The target was an Impact N-terminal domain-containing protein from Clostridia.

Target sequence: MTDQYKTVRQEGRFELSDRGSRFIGLCRPIKTEEDALRLISDARVLYPEARHYVYAWRSNYLTKLQRFTDDGEPKGTAGRQVLDALVSQSIDRAAIVVVRYFGGVLLGTGGLTRAYSRSARGAVEAAIPIQFIRCESFLLETDYAVYHQLEGRLETAKFYLESPEYGASVRQIVGATSDRVDALTALIMDVSAGTALLRPEGERWIETRLEQEAADSDV

Starting minibinder sequence: MTLEEIKEKKLKKLEKKDIYIASVEGDTLQVDIPSLDGELYISYGIDLDDGELKLNDDYFSEEEKERIEKILKENYEDFKEIIEEVNNQ

The two are predicted to dock like this:
Amino acid sequence: MTDQYKTVRQEGRFELSDRGSRFIGLCRPIKTEEDALRLISDARVLYPEARHYVYAWRSNYLTKLQRFTDDGEPKGTAGRQVLDALVSQSIDRAAIVVVRYFGGVLLGTGGLTRAYSRSARGAVEAAIPIQFIRCESFLLETDYAVYHQLEGRLETAKFYLESPEYGASVRQIVGATSDRVDALTALIMDVSAGTALLRPEGERWIETRLEQEAADSDV
Amino acid sequence: MTLEEIKEKKLKKLEKKDIYIASVEGDTLQVDIPSLDGELYISYGIDLDDGELKLNDDYFSEEEKERIEKILKENYEDFKEIIEEVNNQ
């Protein structure tokens, strides 16, 4: 189902030190492989001559990528941990690079695993995880009397509403998730006695808060 | 042979082929393999659904898909047994 996805809003940066090694995580939203490669290139410019540039990305958009590299770290210690920072939170359309400067103390396999995991997860958190939900949108056009009857009911039902435009008639973008489109259109047609015009305006992706699922044991 | 010894043997067999089992969560097996040029790892999921294994998404190119499907076919029983062993513990 592609009615929603989680991603990050912006670039996030997180840094830690562990026994002298310095780990700098950067996380960025992406749409394409080129975007992921640009993050890696930017990291090499910002943090030159680091020992390792371990990266991962995950996207179901356009390029359909789920990739990582260890970049010279021991197999299984770095790249998988960086990718898991995205997978464990179902974050999509994002890339992470973790830059490591070696500090002179060897970190066993477990130490490396923890450091890469913490660095990547910190970068994701700093990048501000967000969720997008797909709504179908419509242009509502109706007279002022009908709109005044609709306005409160649309808001109370928590449909997606943009600010109305007031001219010869009231024009407003309204929307709903696909499972609620029938409810939206029925409400509008019932209140307007069929006089309102409702024209499809395509889909809109609406940013919403990342919420833990509400207790839904009510039924 | 114990269940742990059987699982370890299967994992080592797969690792000799550069097939790395990253995790099993529910009925989904996560697998990592080197890309064809060796520069990256391809990560993908395999679902056990009604007794059959299926790729659970298509996070890969058409060239990678052919390779991944061959790996799935050639290692079908080992993948299925790994999922079933974890789920029966």

All structures and binding effects described here were predicted by computation, and none was measured.

## Design 1: position 64

Swapping E to Q at position 64 of the binder was predicted to impair binding. In the second helix, E64 had formed a salt bridge with target R67. Glutamine is similar in size but uncharged, and losing that attraction may explain why the variant could not be placed reliably on the target. The starting design was kept.

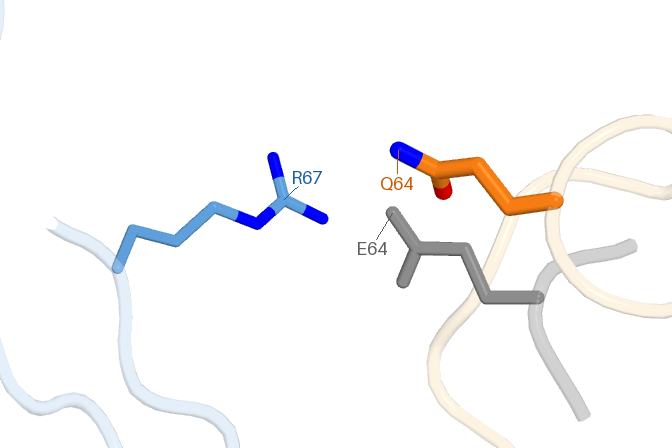
E to Q at position 64 beside target R67, with the old side chain gray, the new one orange and the target blue. The close-ups each come from a single predicted structure, whose polar contacts are dashed; some don't hold up in repeat predictions, and the text doesn't count them.

## Design 2: position 40

L to K at position 40 gave a poorer predicted binder than the starting design and was dropped. This loop leucine had rested against target R67, whereas the lysine variant had no well-defined binding mode. Repulsion between lysine and arginine, both positive, was a plausible cause.

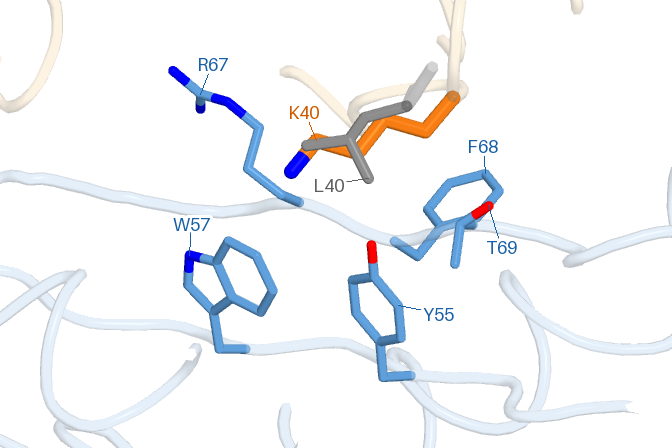
L to K at position 40, overlaid on the earlier design's pose, with target Y55, W57, R67, F68 and T69.

## Design 3: positions 22 and 41

Together, A to M at position 22 and Y to I at position 41 were expected to reduce affinity. A22, in the binder's first strand, had lain against target R80. Y41, in the third, had both packed against target F68 and hydrogen-bonded to it, backbone to backbone. The new complex was too uncertain to interpret, and neither swap could be blamed alone. Both were discarded.

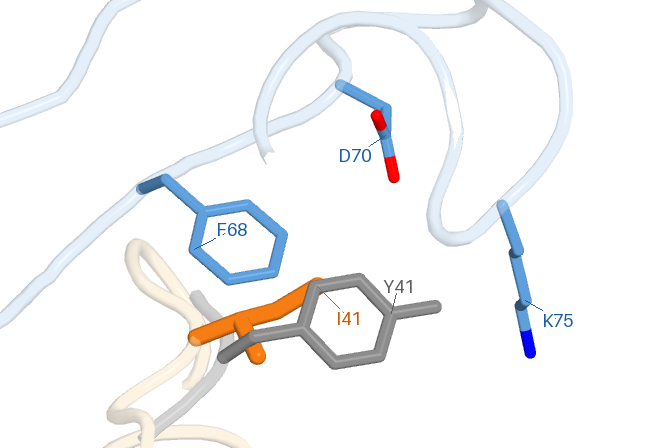
Y to I at position 41, with target F68, D70 and K75.

## Design 4: position 39

E to S at position 39 left predicted binding about the same. In this loop, E39 had made a backbone hydrogen bond to target T69, which serine only grazed. Elsewhere, binder Y59 gained packing against target L62. The glutamate side chain seemed dispensable, but the starting design remained the best design so far.

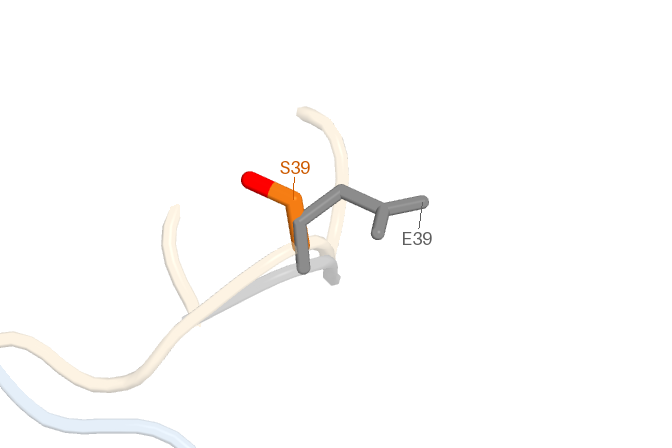
E to S at position 39, with no target residue near enough to be drawn.

## Design 5: position 32

D to E at position 32 was predicted to impair binding and was not kept. From the second strand, D32 had packed against target F68 and formed a salt bridge with target R80. With glutamate, no dependable arrangement of the complex emerged. Since the charge was unchanged, the extra methylene group probably fitted poorly.

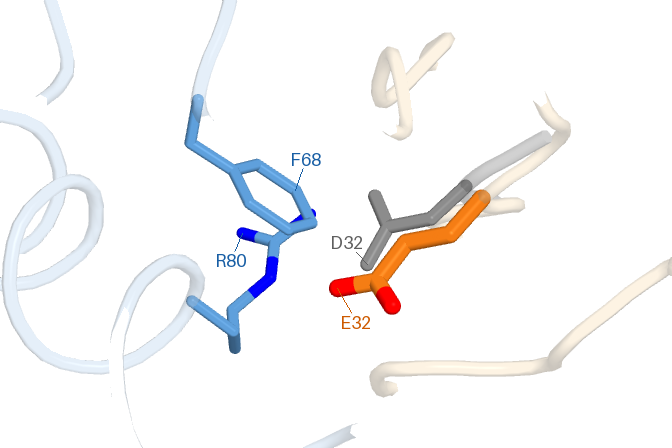
D to E at position 32, overlaid on the earlier design's pose, with target F68 and R80.

## Design 6: position 32

The swap of D to S at position 32 produced a poorer predicted binder, so aspartate stayed. Serine is small and neutral and could not replace the salt bridge to target R80, and the variant's placement was uncertain. Taken with the glutamate result, this suggested that the site needed both negative charge and short reach.

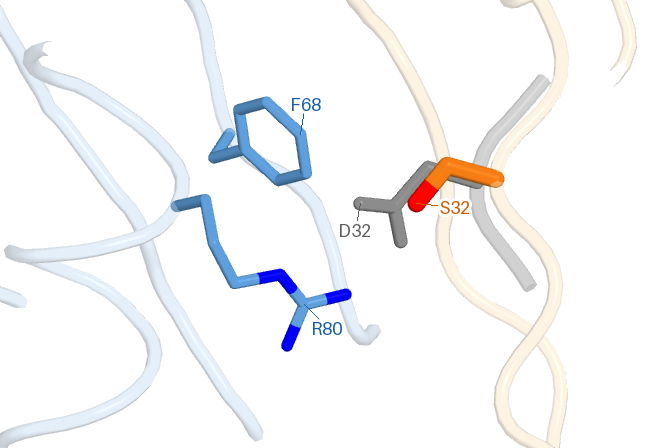
D to S at position 32, overlaid on the earlier design's pose, with target F68 and R80.

## Design 7: position 44

Y to F at position 44 was predicted to improve binding, and this became the best design so far. The third-strand tyrosine had made no steady contact with the target, and phenylalanine, which lacks its hydroxyl, only brushed target Q66. The contacts did not explain the gain.

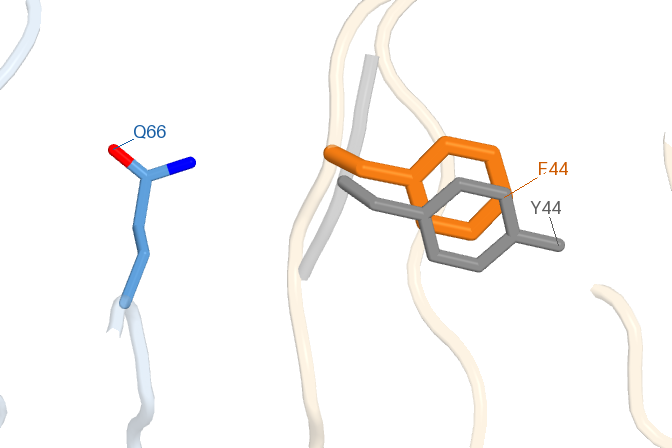
Y to F at position 44, with target Q66.

## Design 8: position 41

In the design carrying F44, Y to E at position 41 was expected to reduce affinity. Glutamate preserved the backbone hydrogen bond and packing with target F68, and it added a salt bridge to target K75. However, it also brought its negative charge close to target D70. That repulsion, perhaps with the loss of the aromatic ring, appeared to outweigh the new attraction. Tyrosine was retained.

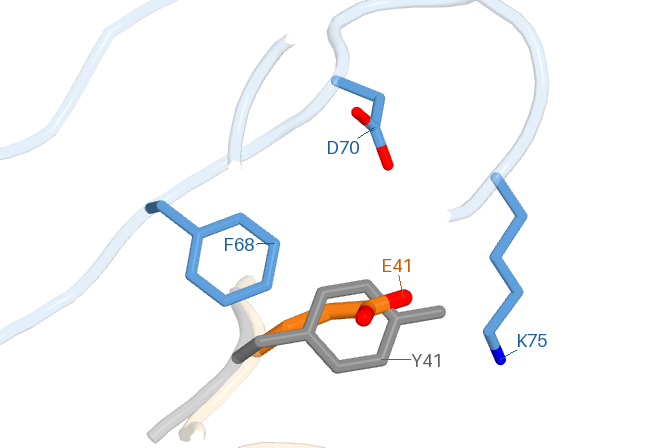
Y to E at position 41, with target F68, D70 and K75.

## Design 9: position 60

F to L at position 60 yielded a far better predicted binder. The loop phenylalanine had only skimmed target K64 and L65, and leucine skimmed just K64. The larger changes lay elsewhere: binder S43 gained a hydrogen bond to target Q66, and the backbone of binder Y59 paired with that of target L65. Meanwhile, binder D58 lost its salt bridge to target K64, and Y59 lost its hydrogen bond to target D92. The smaller side chain may have let the loop settle more favorably along the target strand. L60 was carried forward with F44.

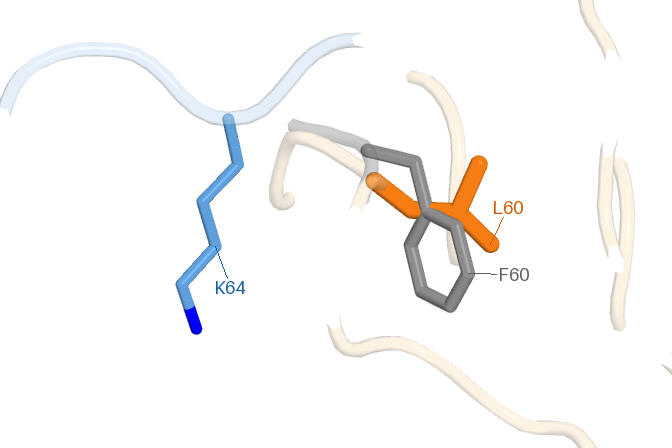
F to L at position 60, with target K64.

## Design 10: positions 41 and 58

Combining Y to I at position 41 with D to L at position 58 was predicted to impair binding severely. Binder Y41 had held target F68 through backbone pairing and packing, while loop residue D58 had lightly touched target N60 and K64. The variant had no convincing docked position and was set aside. Isoleucine at 41 had now appeared in two poorer designs, but never alone, so its role stayed unresolved.

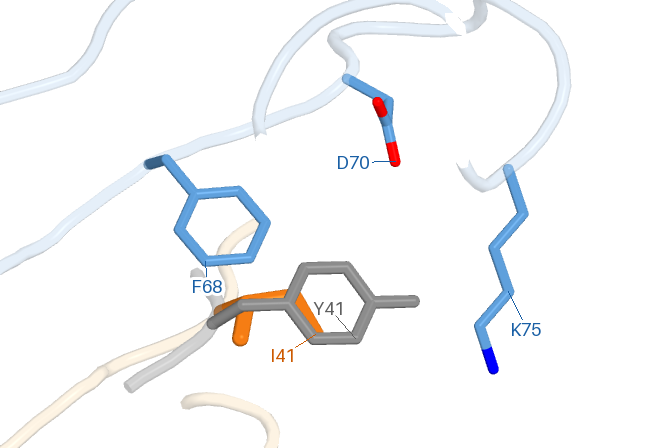
Y to I at position 41, with target F68, D70 and K75.

## Design 11: position 32

D to E at position 32, now made alongside F44 and L60, was expected to reduce affinity sharply. Aspartate had still engaged target F68 and R80, and glutamate again left the complex ill defined. The apparent need for a short acidic side chain had survived the changes elsewhere.

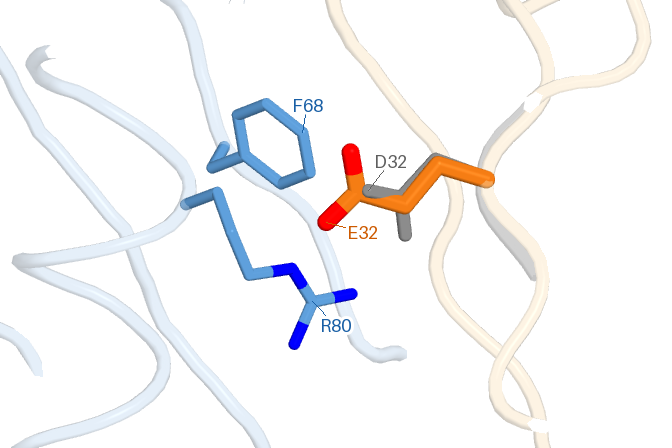
D to E at position 32, overlaid on the earlier design's pose, with target F68 and R80.

## Design 12: position 20

With Y to Q at position 20, predicted affinity was essentially unchanged. The first-strand tyrosine had leaned on target K75, which glutamine scarcely reached. That packing therefore seemed to contribute little. The best design so far kept Y20.

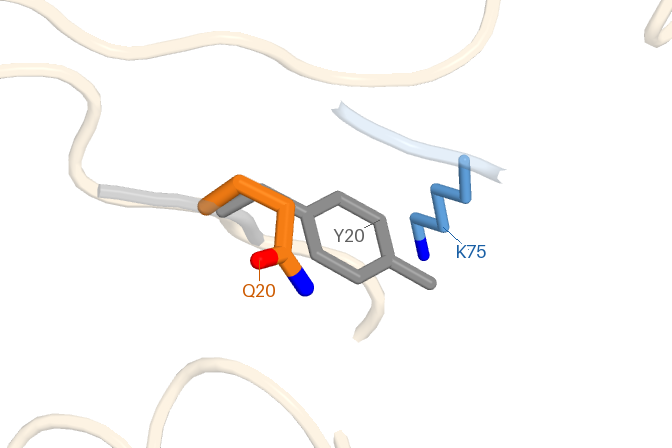
Y to Q at position 20, with target K75.

## Design 13: position 59

Y to H at position 59 made a far poorer predicted binder and was rejected. This loop tyrosine had nestled among target R58, S59, N60, L65, Q66 and D92, with a backbone hydrogen bond to L65. The histidine variant could not be positioned with any certainty. Its smaller, more polar ring probably could not fill the same site.

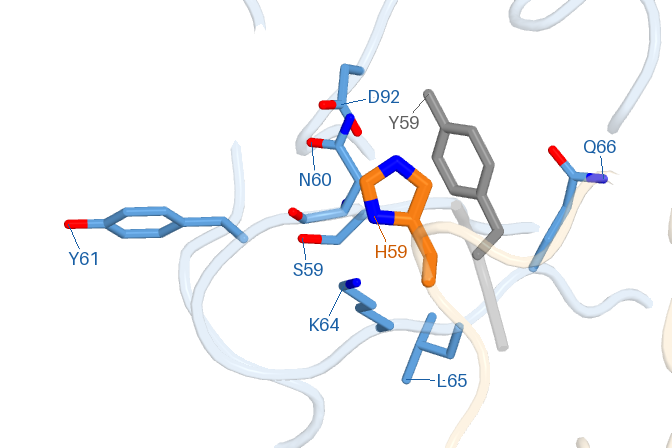
Y to H at position 59, overlaid on the earlier design's pose, with target S59, N60, Y61, K64, L65, Q66 and D92.

## Design 14: positions 30 and 40

Q to V at position 30 and L to G at position 40 were jointly expected to enhance affinity. In the second strand, position 30 traded a glancing contact with target Q66 for one with target R80. In the loop, L40 had packed against target Y55, R67 and T69, whereas glycine only grazed target F68 and T69.

Nearby, target R67 gained a salt bridge from binder D37 and a backbone hydrogen bond from binder E39. Binder I42 gained packing against target L65, although binder S43 lost a hydrogen bond and packing with target Q66. Glycine may have freed the loop to reshape around R67, and valine generally suits strands, but neither swap was tested alone. Both were carried forward.

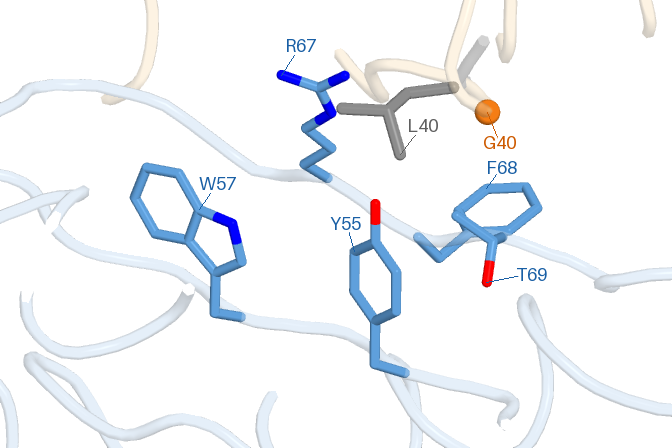
L to G at position 40, with target Y55, W57, R67, F68 and T69.

## Design 15: position 41

Y to F at position 41 was predicted to bind about as well as the best design so far. Like tyrosine, phenylalanine paired with the backbone of target F68 and packed against target F68 and K75. The hydroxyl thus appeared unimportant, and the swap was not adopted.

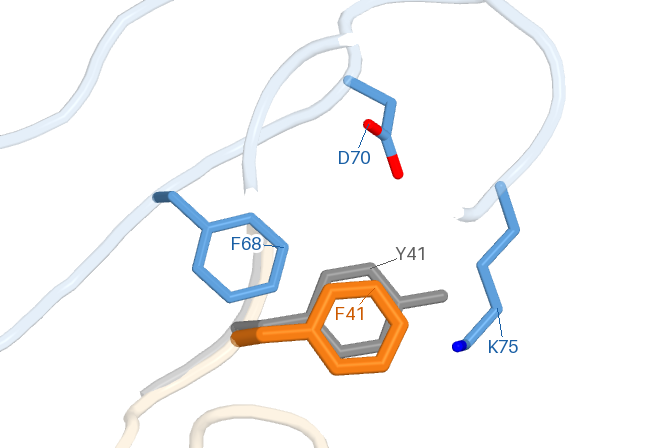
Y to F at position 41, with target F68, D70 and K75.

## The final design and what the target favored

Design 14 was the best overall and a far better predicted binder than the start, with a confidently modelled interface. It carried Q to V at position 30, L to G at position 40, Y to F at position 44 and F to L at position 60.

Final sequence: MTLEEIKEKKLKKLEKKDIYIASVEGDTLVVDIPSLDGEGYISFGIDLDDGELKLNDDYLSEEEKERIEKILKENYEDFKEIIEEVNNQ

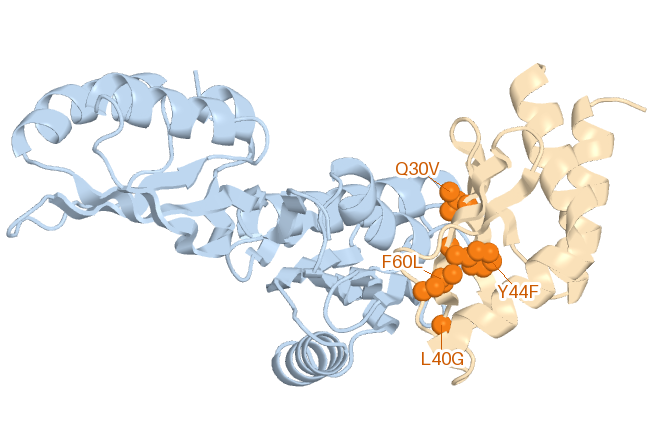
The whole final complex, with the target pale blue, the binder pale orange and side chains that differ from the start as orange spheres.

The predictions favored a binder whose third strand paired, through the backbones of positions 41 and 43, with target F68 and Q66. They favored an aromatic ring at binder position 41, a short acidic aspartate at 32 facing target R80, and tyrosine at 59 to fill the site around target R58, L65 and D92. Near target R67, they favored an acidic loop carrying D37, with glycine at 40 accompanied by valine at 30. Phenylalanine at 44 and leucine at 60 were preferred despite little direct contact, possibly because they shaped the binder itself.

The predictions disfavored lysine at 40 near target R67, glutamate at 41 near target D70, a longer or neutral replacement for D32, and histidine at 59. In the starting design at least, they also disfavored neutralizing binder E64.